Refining a nanobody against a Streptomyces protease inhibitor

The target was a Streptomyces protein of the I42 protease inhibitor family, possibly a single domain of it, and the binder was a nanobody.

Target sequence: MTREGPTSEVTAFGGSVVIQLPESPTTGYRWELEGENDRVHIASSTFEEIRHAERLAGGGGMRIVRLDVIGAEPLRLGFALRRQWDTEPIERRVVVVTFAD

Starting nanobody: QVQLVESGGGLVQAGGSLRLSCAASGRTLDYYIIGWFRQAPGKEREIVGAIMFFVGITYYADSVRGRVTISRDYAQNTVYLQMNSLKPEDTAVYYCAADNGFAIGSRRPPSSFDYWGQGTQVTVSS

Backbone model:
């Protein structure tokens, strides 16, 4: 069953938005932006490991996605967490992007 | 479940510098966006800037760009606001706030922040 995760609402600046998503790549689960959308371009997607002296190191961290977005109407972006071989994601999250003047 | 405490406020002469701290307890800030806000007498609360705590990506309001820096100490679960070239117009109560959102753009409204500190007073004399 797919869990419905949180929704975040942000305003783009100069057409730019940054998304951070918890990920453990060694488990095979990866976040992906769902669907095709001419209004959205993924400028980069990088993984940053969480490292703390008081916490377990390795495996876990944040997927950092930088997006270029265009237009003026609110934009609803869905992200899905799944393994390559899964037909259904285990979690979905939504970002609602709004645009200033 | 996140408790935020600001410190480091005080009286400073115009042109001076001051560093504010926002210490968090209850949870680590790994998933949080931390914002600094200020409210001058008779004015509405306004954003100063924000940081994605984990990766250190920052945003600053145009009114303070170039004069402030937001940083964090990941091990101490603390965010800092360094203010330089202070002006009497910077006199305000400064607040830190935490937003459990996962996206940052050019700005985030105060209403998106779920947790707030009690504030620390900064007074800039001429």
């Amino acid at each position: 069953m797919t869990r419905e995760g949180p929704t975040s609402e942000v305003t783009a600046f100069g057409g730019s938005v940054v998304i951070q998503l918890p990920e453990s790549p060694t488990t095979g689960y990866r976040w992906e932006l769902e669907g095709e959308n001419d209004r959205v371009h993924i400028a980069s997607s990088t993984f940053e490991e969480i490292r703390h002296a008081e916490r377990l190191a390795g495996g876990g961290g944040m997927r950092i996605v930088r997006l270029d977005v265009i237009g003026a109407e609110p934009l609803r972006l869905g992200f899905a967490l799944r393994r390559q071989w899964d037909t259904e994601p285990i979690e979905r999250r939504v970002v609602v992007v709004t645009f200033a003047d | 479940q996140v408790q935020l405490v600001e410190s480091g406020g005080g009286l400073v002469q115009a042109g001076g510098s001051l560093r504010l701290s926002c210490a968090a307890s209850g949870r680590t800030l790994d998933y949080y966006i931390i914002g600094w806000f200020r409210q001058a007498p008779g004015k509405e609360r306004e954003i100063v800037g924000a940081i994605m705590f984990f990766v250190g990506i920052t945003y600053y309001a145009d009114s303070v760009r170039g004069r402030v820096t937001i940083s964090r100490d990941y091990a101490q679960n603390t965010v800092y606001l360094q203010m330089n070239s202070l002006k009497p117009e910077d006199t305000a109560v400064y607040y830190c706030a935490a937003d459990n959102g996962f996206a940052i753009g050019s700005r985030r409204p105060p209403s998106s922040f779920d947790y707030w500190g009690q504030g620390t007073q900064v007074t800039v004399s001429s």

The site lay mostly on the target's strands, including T7 to T11, S16 to P22 and R93 to V95, and extended to E48 through H52, M62 and I64. The nanobody met it mainly with CDR2 and CDR3. Numbering is sequential along each chain and follows no antibody scheme.

All structures and binding changes here are a model's predictions, not observations. Each step altered the best design so far, called the working design, and was compared with it.

The first step was Y31V, in CDR1, and predicted recognition of the target was about equal to that of the starting design. The tyrosine had rested against the target's P22 and M62, while the smaller valine reached only M62. The ring and its proline contact therefore seemed dispensable, but the change was not kept.

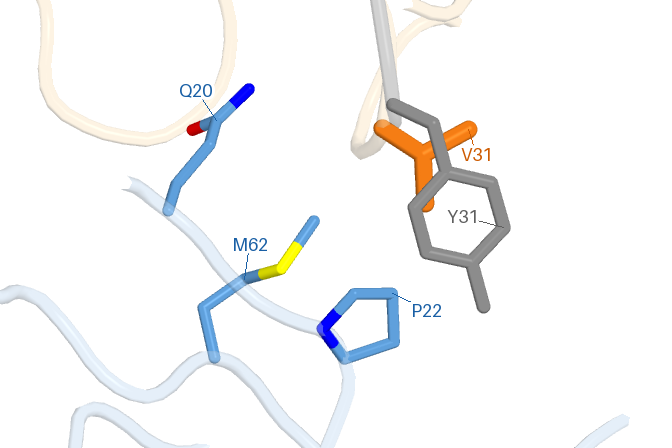
Y31V near the target's Q20, P22 and M62, with the old side chain in gray, the new one in orange and target residues in blue. Throughout, dashed lines are the polar contacts of just the one model drawn; some don't hold up in repeat predictions, and the text doesn't count them.

Next came Y31E, which the model placed above the working design. Like valine, glutamate touched only the target's M62, so that contact does not explain the difference. Elsewhere, the binder's R108 gained a hydrogen bond to the backbone of target E9, and its F102 stopped packing against target Q20. The benefit may have been indirect. Y31E joined the working design.

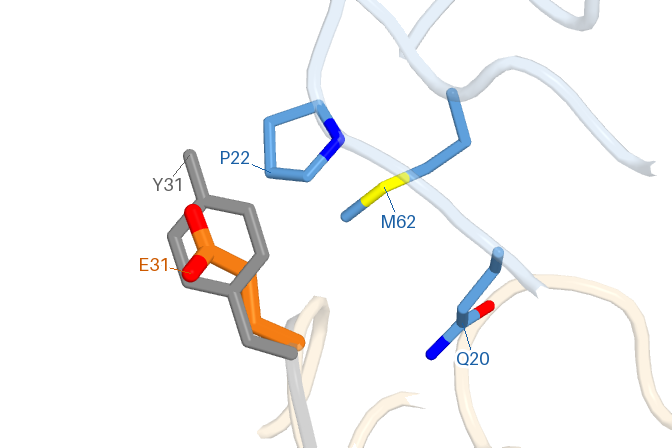
Y31E beside the target's Q20, P22 and M62.

With Y32F, also in CDR1, predicted affinity was maintained. Both rings only grazed the target's Q20, so removing the hydroxyl probably took away nothing the interface used. Tyrosine stayed.

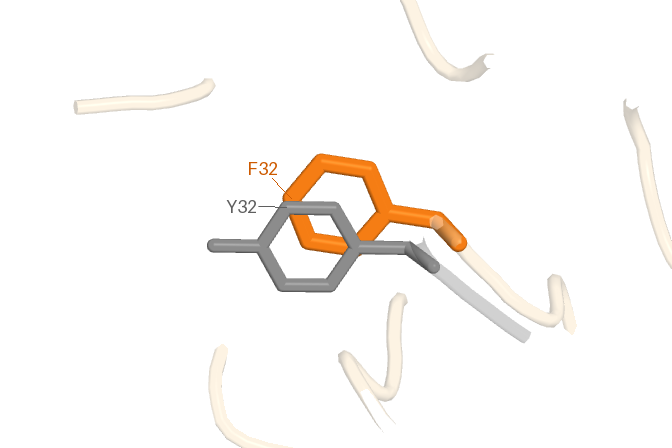
Y32F, with no target residue close enough to be drawn.

The following step was I57Y, in CDR2, and the modelled hold on the target was looser. Both side chains lay against the target's V18, so no lost contact accounts for this. A compact aliphatic group may simply suit that valine better than a long ring with a polar tip. Isoleucine was retained.

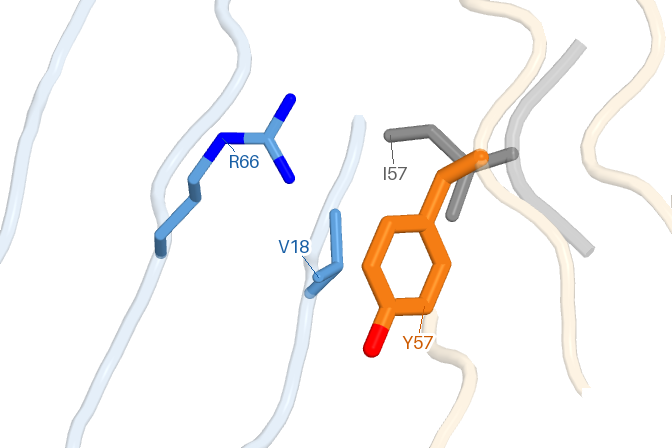
I57Y with the target's V18 and R66.

Under A103V/I104S, in CDR3, the interaction was predicted to be essentially unaffected. Valine kept alanine's contacts with the target's V10 and V95 and added I19. Serine preserved the backbone-to-backbone hydrogen bond from position 104 to target V18, while adding packing and another bond to that residue's backbone.

Other contacts shifted too. Among them, the binder's S106 lost its bonds to target T11 and A12, and its M52 left target V18. Gains and losses may have cancelled, and the pair was set aside.

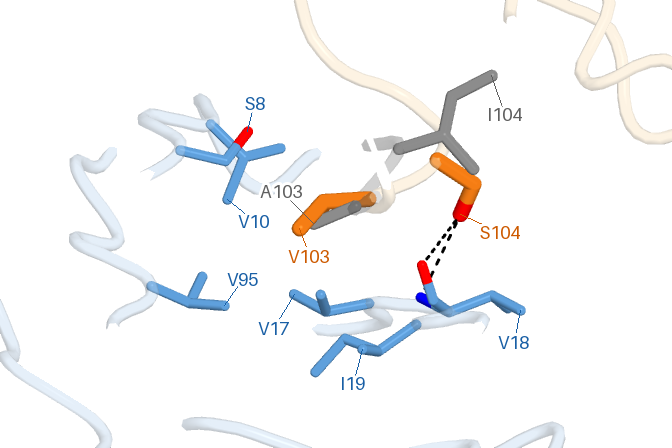
A103V/I104S among the target's S8, V10, V17, V18, I19 and V95.

A103V was then tried alone, and predicted recognition was poorer than in the working design. Valine touched the target's S8 and I19 as well as V10 and V95, but the binder's R108 lost its bond to target E9. A branched side chain may crowd this spot, and the comparison with the previous step suggests that I104S had offset the cost. Alanine remained.

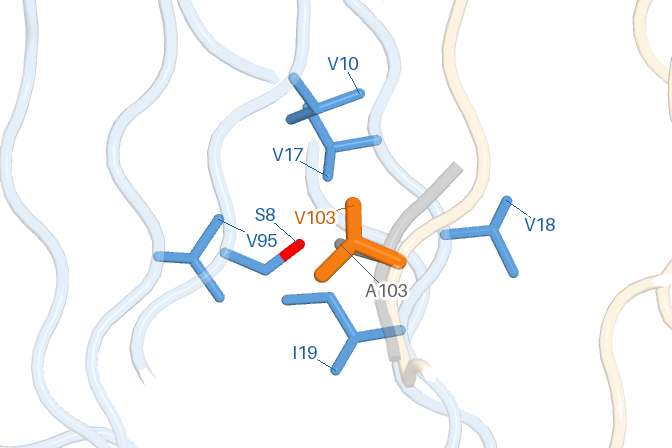
A103V among the target's S8, V10, V17, V18, I19 and V95.

The model put R107H level with the working design. Arginine and histidine each made a backbone-to-backbone hydrogen bond with the target's T11, and the binder's F102 regained its packing on target Q20. Since this CDR3 position bonded through its main chain, the side chain probably mattered little. The change was not adopted.

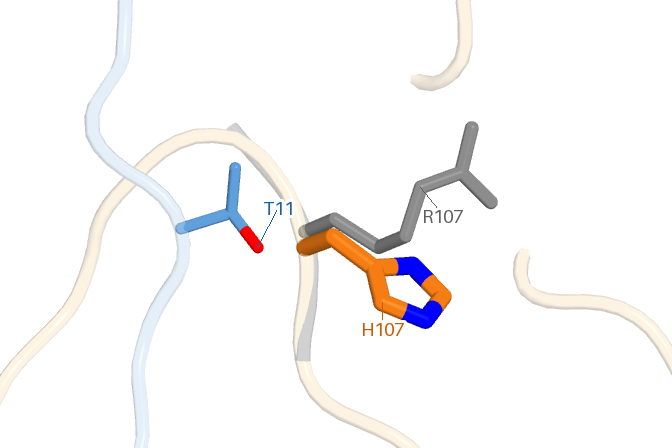
R107H next to the target's T11.

With S106W, one residue earlier, predicted affinity decreased. Serine had hydrogen-bonded to the backbone of the target's A12, paired its own backbone with T11 and touched F13. Tryptophan kept only the F13 contact, and the binder's R108 lost a bond to target S8. The bulky ring plausibly kept the two backbones apart, and it was discarded.

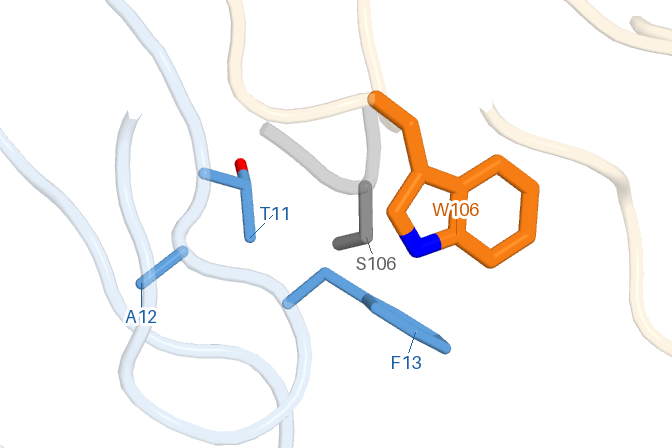
S106W against the target's T11, A12 and F13.

S106G followed, and the modelled hold was much firmer than the working design's. Glycine gave up the contacts with the target's A12 and F13 but kept the backbone pairing with T11. The binder's D30 and F102 gained backbone hydrogen bonds to target Q20 and S8, respectively, while its R108 lost bonds to target S8 and E9.

Glycine can adopt backbone angles that other residues find costly. Taken with the tryptophan result, this suggests that room and freedom for the loop were worth more here than side-chain contacts. S106G was carried forward.

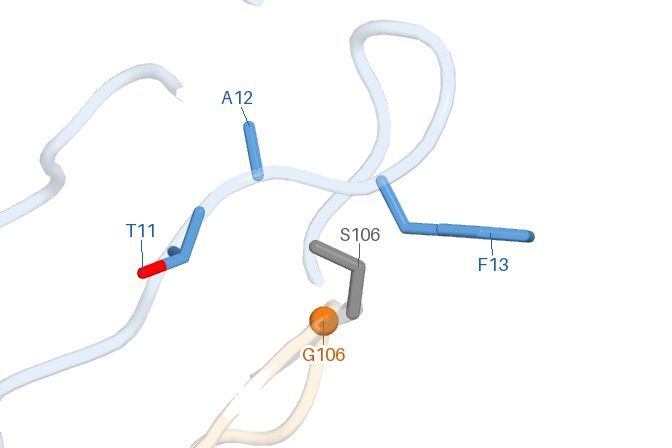
S106G against the target's T11, A12 and F13.

Under G101A/I104L, again in CDR3, the interaction was predicted to be favoured. Alanine, like glycine, only brushed the target's S8, and leucine kept isoleucine's backbone bond with V18. The binder's R108 recovered its bond to target E9, while F102 lost its bond to target S8.

Alanine might have steadied the loop, or leucine might have fitted it better, but the contacts do not settle this and neither change was tried alone. Both entered the working design.

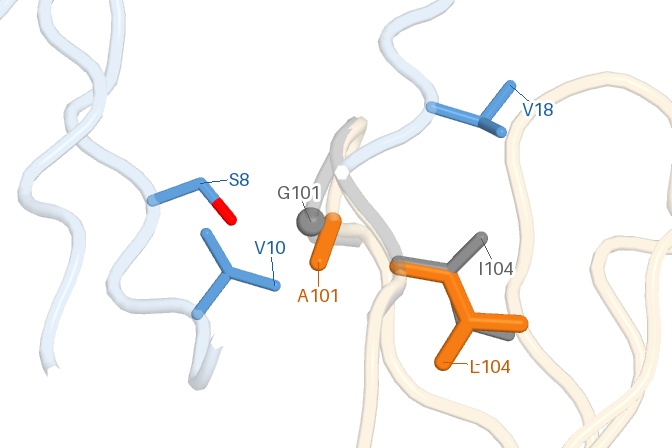
G101A/I104L near the target's S8, V10 and V18.

In the F102Y variant, predicted recognition was far poorer. This CDR3 phenylalanine had nestled among the target's P6, T7, S8, I19, Q20, L21, R93 and V95, with a backbone bond to Q20. Tyrosine kept that bond and added others to the backbones of P6 and V94, but lost touch with T7 and I19. The binder's D30 also lost its bonds to target Q20 and H52, and its F54 left target I64.

Making room for a hydroxyl in this snug, largely nonpolar pocket probably cost more than the new bonds repaid. Phenylalanine stayed.

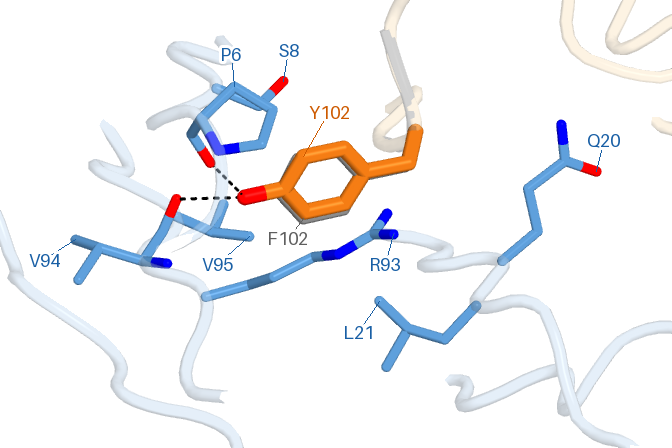
F102Y among the target's P6, S8, Q20, L21, R93, V94 and V95.

The model placed F102Q far below the working design. Glutamine retained the backbone bond to the target's Q20 and hydrogen-bonded to S8 and R93, but its packing shrank to those last two residues. The binder's D30, F54 and R108 each lost a contact as well. Polar bonds were apparently a poor substitute for the ring's hydrophobic surface, and the change was dropped.

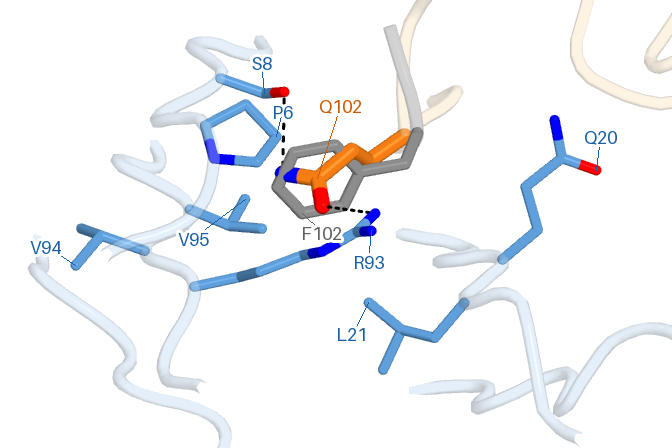
F102Q among the target's P6, S8, Q20, L21, R93, V94 and V95.

With R108L, farther along CDR3, predicted affinity fell sharply. Arginine had hydrogen-bonded to the backbone of the target's E9, whereas leucine found no lasting contact. The binder's D30 traded its bond to target H52 for a salt bridge with target R55, and its F54 lost target E49.

Leucine's side chain cannot donate a hydrogen bond, but that may not be the whole story, since S106G had fared well while losing the same bond. Arginine's charge or its support of the loop may also have counted. It was kept.

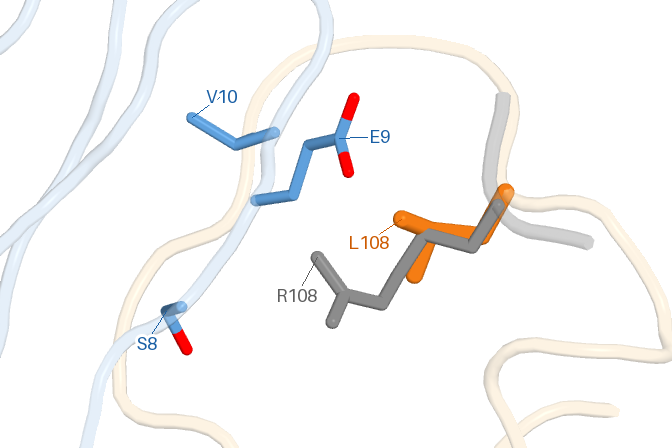
R108L near the target's S8, E9 and V10.

Back in CDR2, F54L gave a looser modelled hold. Phenylalanine had spanned the target's E48, E49, I50, M62 and I64, while leucine missed E49 and I64. The backbone bond to target Q20 passed from the binder's D30 to E31, and its R108 lost the bond to target E9. A broad ring seemed to cover this patch better, and leucine was not taken up.

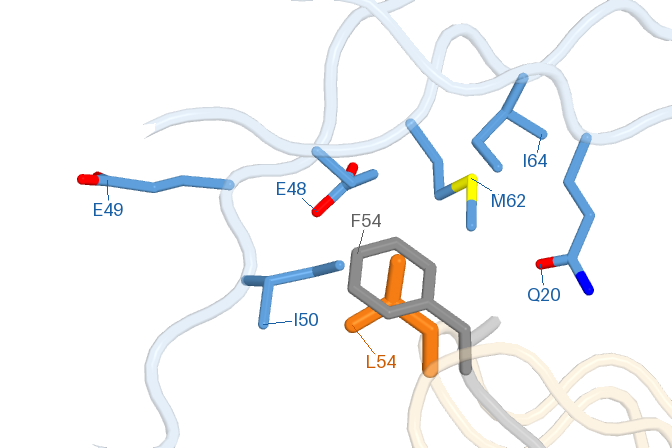
F54L with the target's Q20, E48, E49, I50, M62 and I64.

Under G105P, in CDR3, the interaction was predicted to be strongly disfavoured. Glycine had lightly touched the target's V10, T11, F13 and S16, and proline added only glancing contacts with V17 and V18. The binder's neighbouring G106 lost its backbone pairing with target T11, and its D30 and F54 lost target H52 and I64, respectively. Proline's rigid ring probably distorted a stretch that needed to lie along the target's strands, so glycine stayed.

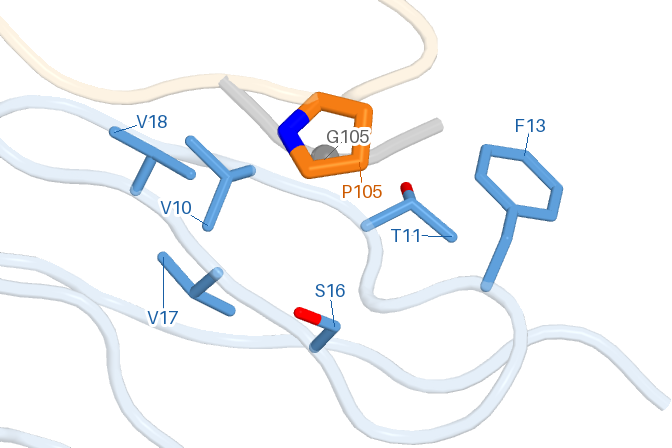
G105P beside the target's V10, T11, F13, S16, V17 and V18.

In the F102L variant, predicted recognition was far poorer than in the working design. Leucine kept the backbone bond to the target's Q20 but packed only against R93. The binder's A103 picked up target I19, and its D30 lost the bond to target Q20. Hydrophobicity alone was evidently not enough, and all three replacements pointed to a pocket suited to phenylalanine's size and flat, nonpolar ring. The change was left out.

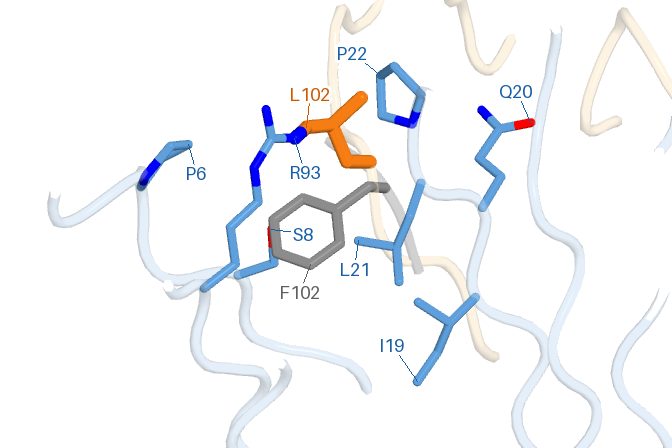
F102L among the target's P6, S8, I19, Q20, L21, P22 and R93.

The best design overall carried Y31E/G101A/I104L/S106G. It was predicted to bind far better than the starting nanobody, and its interface was modelled with confidence.

Final nanobody: QVQLVESGGGLVQAGGSLRLSCAASGRTLDEYIIGWFRQAPGKEREIVGAIMFFVGITYYADSVRGRVTISRDYAQNTVYLQMNSLKPEDTAVYYCAADNAFALGGRRPPSSFDYWGQGTQVTVSS

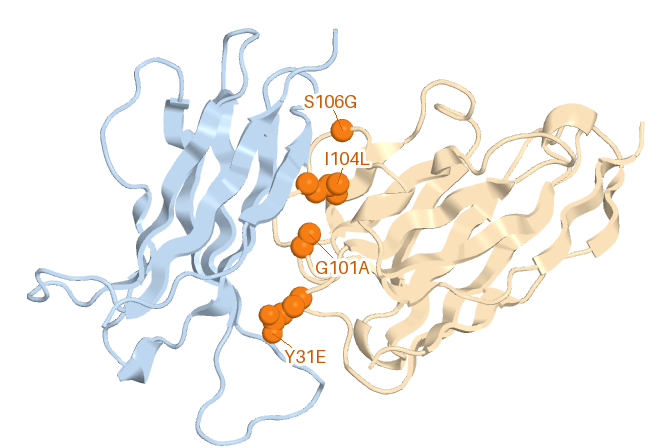
The whole final complex, with the target in pale blue, the binder in pale orange and side chains that differ from the start as orange spheres.

For this target, the predictions favour a CDR3 that anchors one ring and lays its backbone along the strands. Binder position 102 wants phenylalanine in the pocket around the target's I19, L21, R93 and V95, while the backbones of binder residues 102, 104 and 106 pair with target Q20, V18 and T11. Small residues suit the stretch between, with alanine at 103 and glycine at 105 and 106, and arginine is preferred at 108, within reach of target E9. Alanine at 101 and leucine at 104 are supported only as a pair.

Outside CDR3, the model prefers phenylalanine at binder position 54, across the target's I50, M62 and I64, along with isoleucine at 57 and glutamate at 31. Positions 32 and 107 tolerated the one change each received. The predictions argue against polar or smaller replacements at 102, valine alone at 103, proline at 105, bulk at 106, tyrosine at 57 and leucine at 54 or 108.